Target: DUF3791 domain-containing protein from Clostridia (possibly a single domain of it).

Target sequence: MDIDKFSAILPMIVAAVTDKIATEYHLDENTAIEKLYSTQLYSYLEDEKTKVWHYSVDKLFDLYKTEIETGKLELPGY

Starting nanobody, numbered sequentially along the chain: EVQLVESGGGLVQAGGSLRLSCVASGITISNYLMAWYRQPPGNERDWVATILAKYILYADSVKGRFTVSRDNAKNTLYLQMNSLEPEDTATYYCWDFSSEIWGQGTLVTVSS

Folding the sequences together gives this model.
Amino acid sequence: MDIDKFSAILPMIVAAVTDKIATEYHLDENTAIEKLYSTQLYSYLEDEKTKVWHYSVDKLFDLYKTEIETGKLELPGY
Amino acid sequence: EVQLVESGGGLVQAGGSLRLSCVASGITISNYLMAWYRQPPGNERDWVATILAKYILYADSVKGRFTVSRDNAKNTLYLQMNSLEPEDTATYYCWDFSSEIWGQGTLVTVSS
């Protein structure tokens, strides 16, 4: 995907995942965003070439939760 | 297997309206990054809009005229097209970024 379109789409994905993080962990949105940005998951999510941004919101949240709980990002086949 | 089936295309005069549908199977569209694209005759596919959860983003060329919505019970994505112009003539596709599956498309022809 063209980088200009990706830069417009990525905030939508971040917002959707952040909503689930904030709800699950009872955080305000700014805190939830900061926690997401600190993850290894986010480093893959912001990289268009990894295609991790294609994953469903539920899958992205499950990956986040696993990384927070275990310290490991478990991507299938990456 | 993911399948996407577009419908609702047809011939319409400039200034008219149409509503397109995309019925999905094999995915629950409310969790997935979905898009509408269009391919004008003899041209490449152009992005129209993207939807994820409550968030929607439109191409500048359609903003204010087109509206995306979804019916989760029917697993169906909609594109309401108002104030149609001849340059909106295209085959319209829905797209699932996760499966990378296109539908067959539905033709919209806008006459002047």

All structures and binding effects described here are computed predictions, and none has been measured.

## Mutant 1: L52F

Once L52F is made, the binder is predicted to grip the target about as tightly as the starting design does. In CDR2, L52 lies against target M12, I13, A16 and V57. Phenylalanine trades M12 for target S56, and the binder's N31 and L57 shift their contacts too. This mostly nonpolar patch seems to accept a larger hydrophobic side chain without rewarding it, and leucine stays.

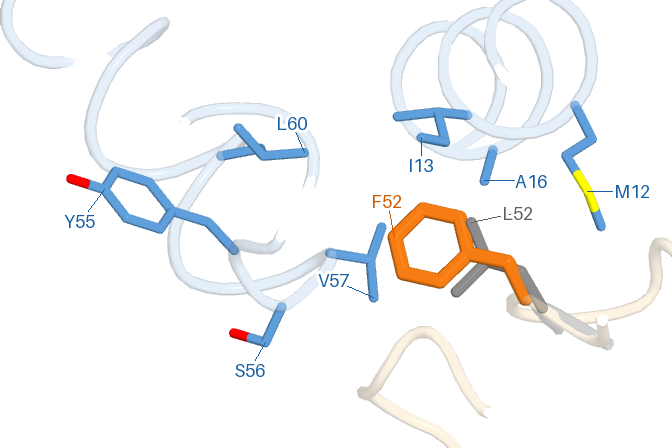
L52F beside target M12, I13, A16, S56 and V57, with the old side chain in gray, the new one in orange and target residues in blue. Dashes in these pictures mark polar contacts in a single prediction; a bond that most other predictions lack is treated as absent in the text.

## Mutant 2: T50N

Against the target, the T50N mutant is predicted to perform worse than the starting design. Threonine and asparagine both touch target M12 from this CDR2 position, so the contacts do not explain the drop. The more polar amide may be a poorer neighbor for methionine.

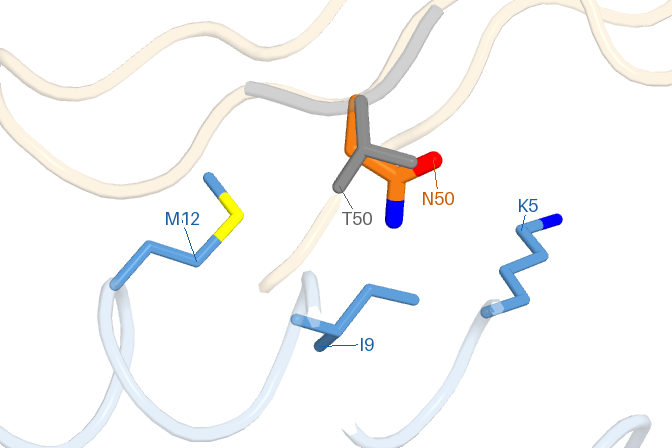
T50N with target K5, I9 and M12.

## Mutant 3: L57N

Given L57N, binding is expected to be greatly diminished. L57 in CDR2 rests on target A8 and M12, while the asparagine mutant cannot be placed reliably on the target. A polar amide is probably a poor substitute for leucine over this nonpolar stretch of helix.

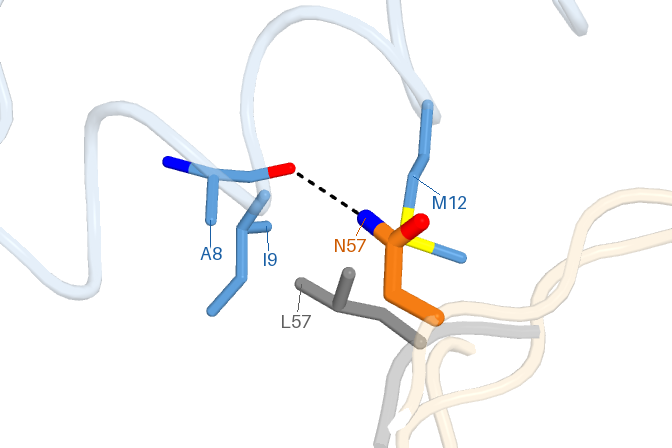
L57N with target A8, I9 and M12.

## Mutant 4: Y55G

The sequence containing Y55G is predicted to bind far more loosely than the starting design. The binder's Y55, in CDR2, covers target M12, A15 and A16 and hydrogen bonds to D19. With glycine, no dependable bound arrangement emerges, plausibly because no side chain remains to cover that surface.

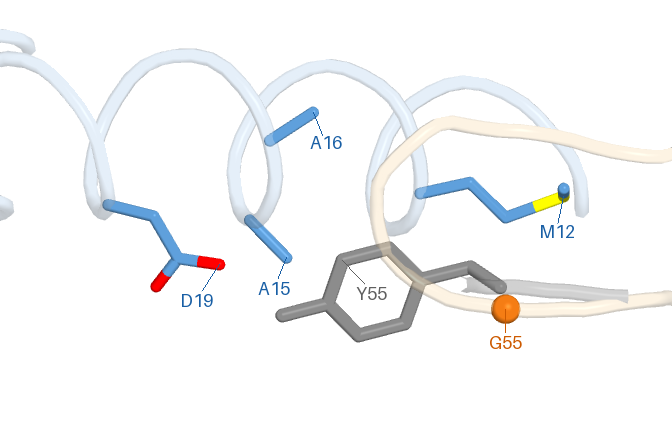
Y55G laid onto the earlier design's pose, with target M12, A15, A16 and D19.

## Mutant 5: Y55H

Predicted affinity for the Y55H mutant goes down sharply. Histidine still meets target M12 and A15 but loses A16 and the hydrogen bond to D19. The binder's T50 and L57 also come away from M12. A smaller, more polar ring appears unable to stand in for tyrosine.

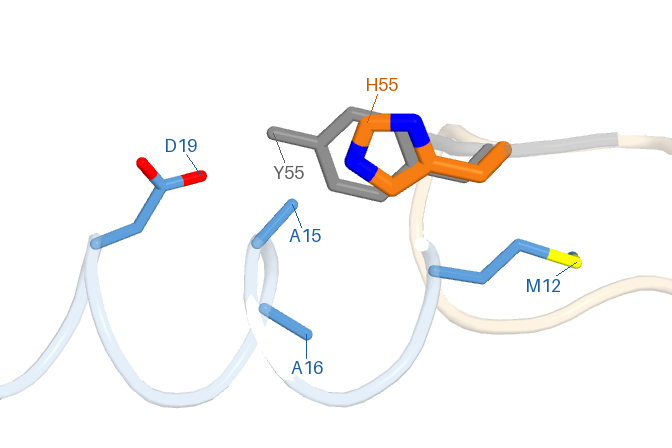
Y55H with target M12, A15, A16 and D19.

## Mutant 6: Y55A+I56R

Once Y55A+I56R is made, the binder is expected to hold the target more loosely than the starting design does. Alanine keeps only target M12 from the tyrosine's contacts, and the neighboring binder residue 56 merely grazes M12 as either isoleucine or arginine. The missing ring is the likelier cause, though the mutations are not tested separately. The contacts do not explain why the drop is milder than with Y55H.

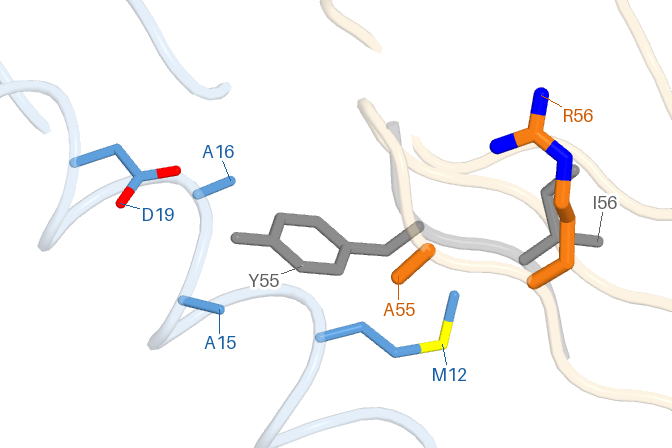
Y55A+I56R with target M12, A15, A16 and D19.

## Mutant 7: I56V

The I56V mutant is predicted to perform on par with the starting design. Both side chains only brush target M12, so trimming this CDR2 residue probably changes little at the interface. The mutation is not kept.

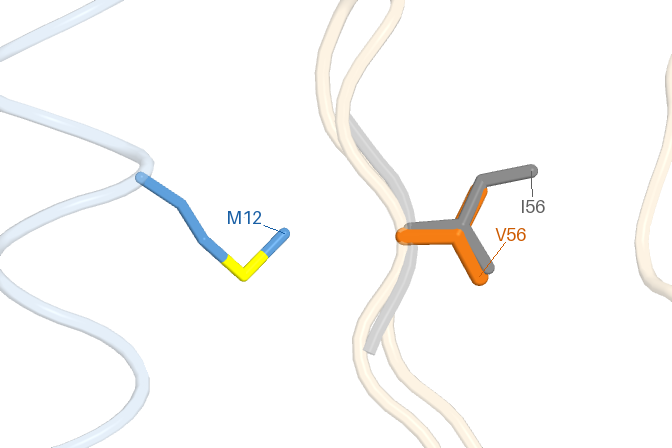
I56V with target M12.

## Mutant 8: L57E

Given L57E, weaker binding is expected. Glutamate keeps the leucine's contact with target M12 but loses A8. Together with L57N, this suggests that the site prefers a hydrophobic side chain to a polar or charged one.

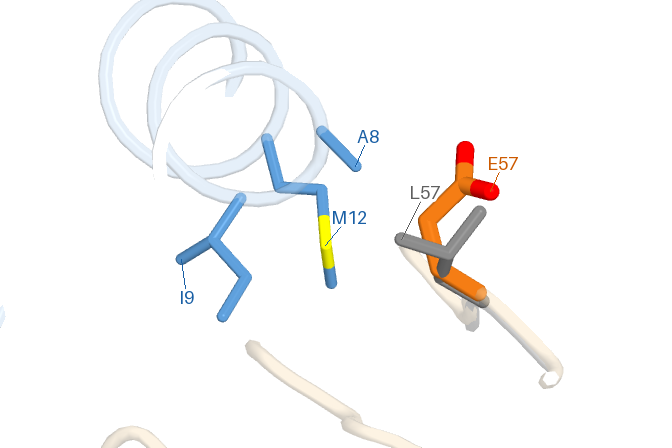
L57E with target A8, I9 and M12.

## Mutant 9: L52H

The sequence containing L52H is computed to bind much more loosely. Where leucine sits among target M12, I13, A16 and V57, histidine yields no trustworthy complex. Since phenylalanine is tolerated here, polarity is a likelier problem than ring size.

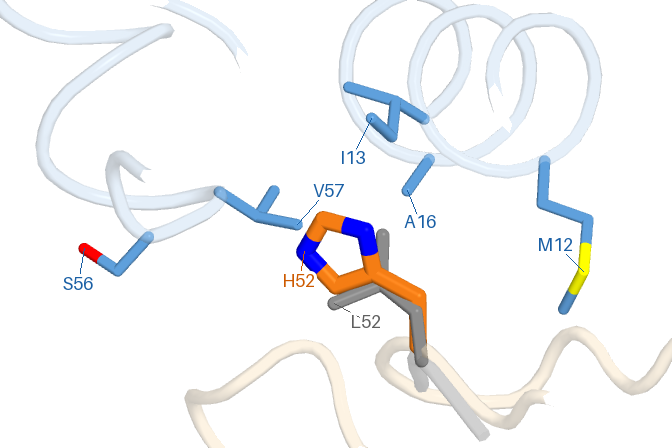
L52H with target M12, I13, A16, S56 and V57.

## Mutant 10: F97L+S98N

Predicted affinity for F97L+S98N falls steeply. In CDR3, F97 contacts target M1, W53 and H54, and its backbone hydrogen bonds to H54. Leucine loses that bond and M1. Next door, S98 scarcely reaches target H54, whereas asparagine bonds to its backbone.

Elsewhere, binder K54 gains a salt bridge to target D19, but binder L33, Y55 and L57 part from target W53, M12 and A8, respectively. The new polar contacts apparently cannot offset the lost packing, though neither mutation can take the blame alone.

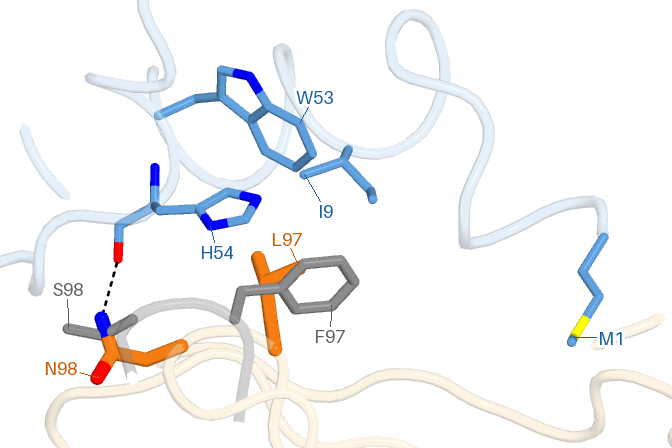
F97L+S98N with target M1, I9, W53 and H54.

## Mutant 11: Y32H

Once Y32H is made, the binder is predicted to grip the target more tightly than the starting design does. This CDR1 residue leans on target S56 both before and after. Elsewhere, binder S98 gains a backbone-to-backbone hydrogen bond with target H54, and binder T50 loses touch with target M12. The benefit may therefore be indirect, through a small change in how the loops sit. Y32H is carried forward.

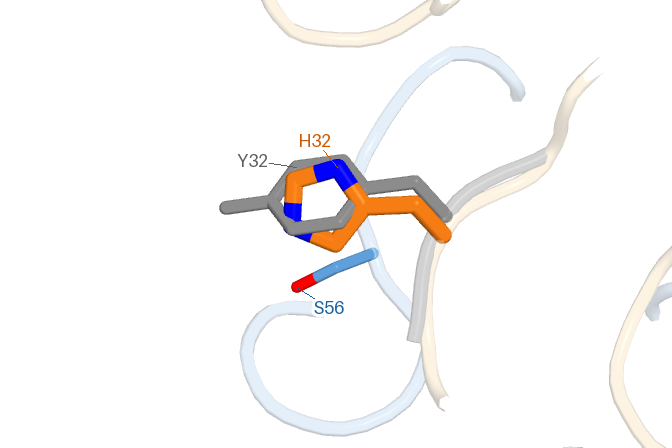
Y32H with target S56.

## Mutant 12: Y55L

Against the target, the Y55L mutant is predicted to fare far worse than the best design so far. Leucine reaches only target M12, giving up A15, A16 and the hydrogen bond to D19. Hydrophobicity alone seems insufficient here without the reach and flat face of a large ring.

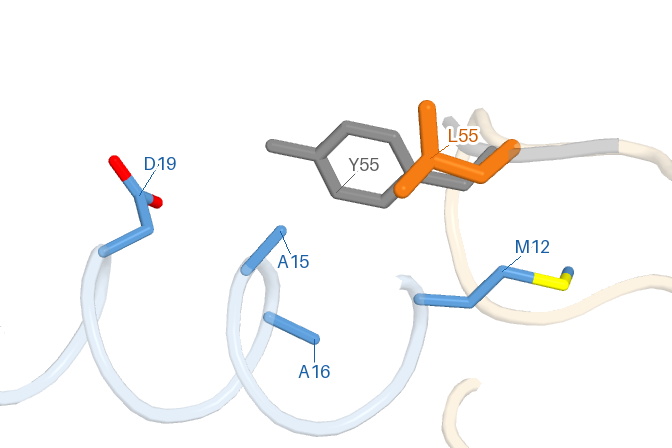
Y55L with target M12, A15, A16 and D19.

## Mutant 13: L52V

Given L52V, binding is expected to improve. Valine retains target M12 and I13 and lets go of A16 and V57, so the contacts alone do not account for the gain. A compact, less flexible side chain may settle more easily while keeping the nonpolar character shared by leucine and phenylalanine. L52V joins Y32H in the best design so far.

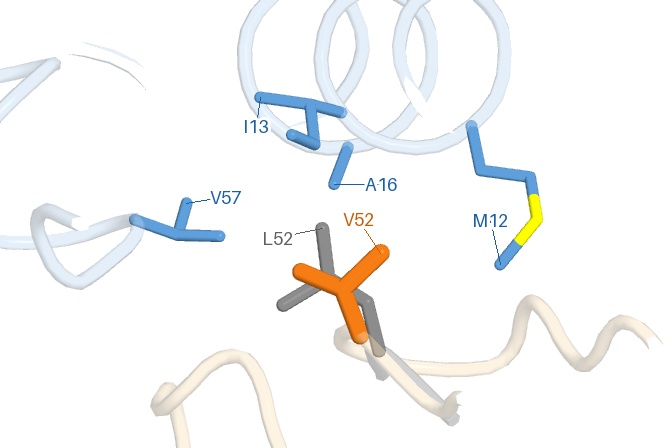
L52V with target M12, I13, A16 and V57.

## Mutant 14: S98N

The sequence containing S98N is predicted to bind more loosely than the best design so far. Asparagine preserves the backbone hydrogen bond with target H54 and adds a bond to the backbone of target S56, which leaves the decline unexplained. One possibility is that stripping water from the amide costs more than the new bond returns. Serine stays.

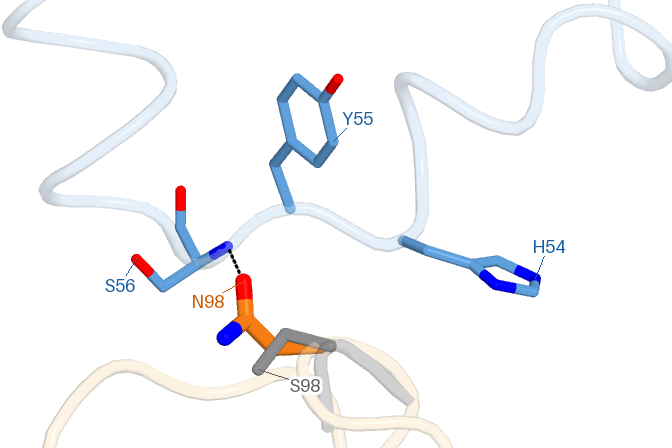
S98N with target H54, Y55 and S56.

## Mutant 15: N31W+Y55F

Predicted affinity for N31W+Y55F goes up. In CDR1, N31 touches and hydrogen bonds to target D58, and its backbone bonds to that of target V57. Tryptophan gives up the bond to D58, keeps the backbone bond and spreads across target K20, V57 and D58. At binder position 55, phenylalanine still covers target M12, A15 and A16 but has no hydroxyl for D19. Binder S98 also gains contact with the target's own Y55.

Broader packing may outweigh the lost hydrogen bonds, although neither mutation can be credited separately. Both are carried forward.

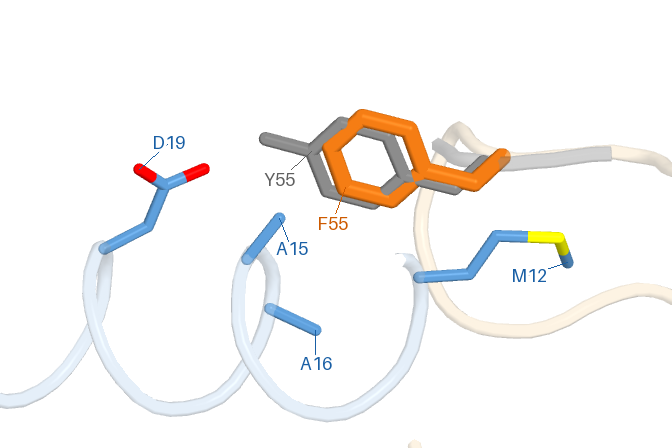
Y55F with target M12, A15, A16 and D19.

## Mutant 16: W31F+F55S

Once W31F+F55S is made, the binder is predicted to grip far more loosely than the best design so far does. F31 keeps the tryptophan's contacts with target V57 and D58 but falls short of K20. S55 touches target M12 and leaves A15 and A16. The result fits the other losses of the large ring at binder position 55, but W31F may contribute too. Neither mutation is kept.

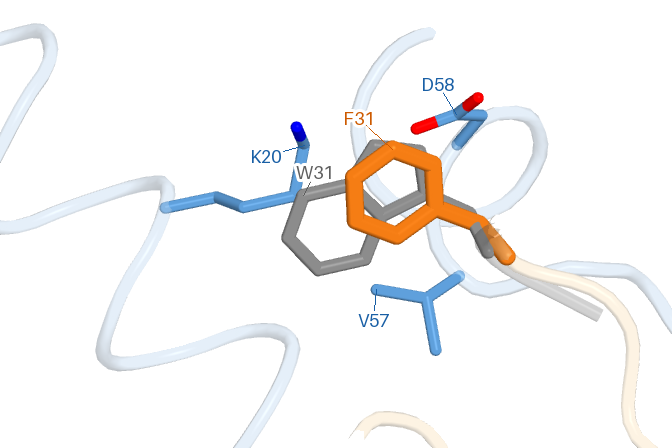
W31F with target K20, V57 and D58.

## Final design

The best design overall carries N31W+Y32H+L52V+Y55F. It is predicted to bind far better than the starting design, and its interface is modelled with confidence.

Final sequence: EVQLVESGGGLVQAGGSLRLSCVASGITISWHLMAWYRQPPGNERDWVATIVAKFILYADSVKGRFTVSRDNAKNTLYLQMNSLEPEDTATYYCWDFSSEIWGQGTLVTVSS

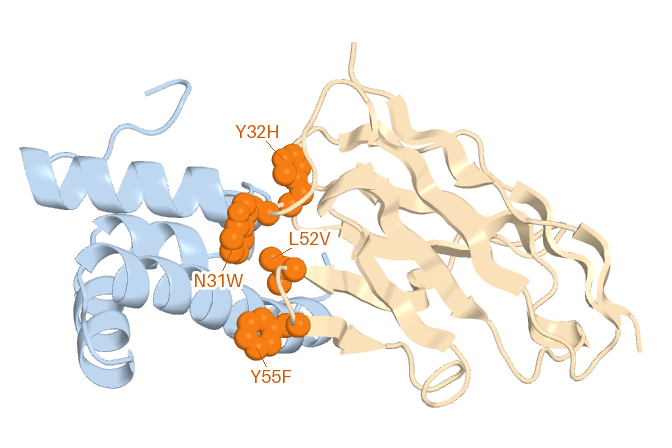
The whole final complex, with the target in pale blue, the binder in pale orange and the side chains that differ from the start as orange spheres.

## What this target wants from a binder

The predictions favor nonpolar CDR2 side chains over the target's helical surface at A8, M12, I13, A15 and A16. Binder position 55 does best with tyrosine or phenylalanine, and the ring seems to matter more than the hydrogen bond to target D19. Position 52 favors valine and tolerates larger hydrophobic residues, while position 57 favors leucine and position 50 prefers threonine to asparagine. Position 56 makes little contact and accepts isoleucine or valine.

Around target W53 to D58, the favored binder combines aromatic packing with backbone hydrogen bonds. Its W31, tested only alongside Y55F, spans target K20, V57 and D58, and its H32 rests on target S56. Binder F97 meets target M1, W53 and H54, with S98 bonding to the H54 backbone. Binder L33 and W47 also make contact but are never varied.

The predictions argue against the polar or charged replacements tried at binder positions 50, 52 and 57, against small residues, leucine or histidine at 55, and against asparagine at 98, with or without F97L. An added hydrogen bond or salt bridge does not by itself signal tighter predicted binding, and preserving the nonpolar fit appears to be the safer choice.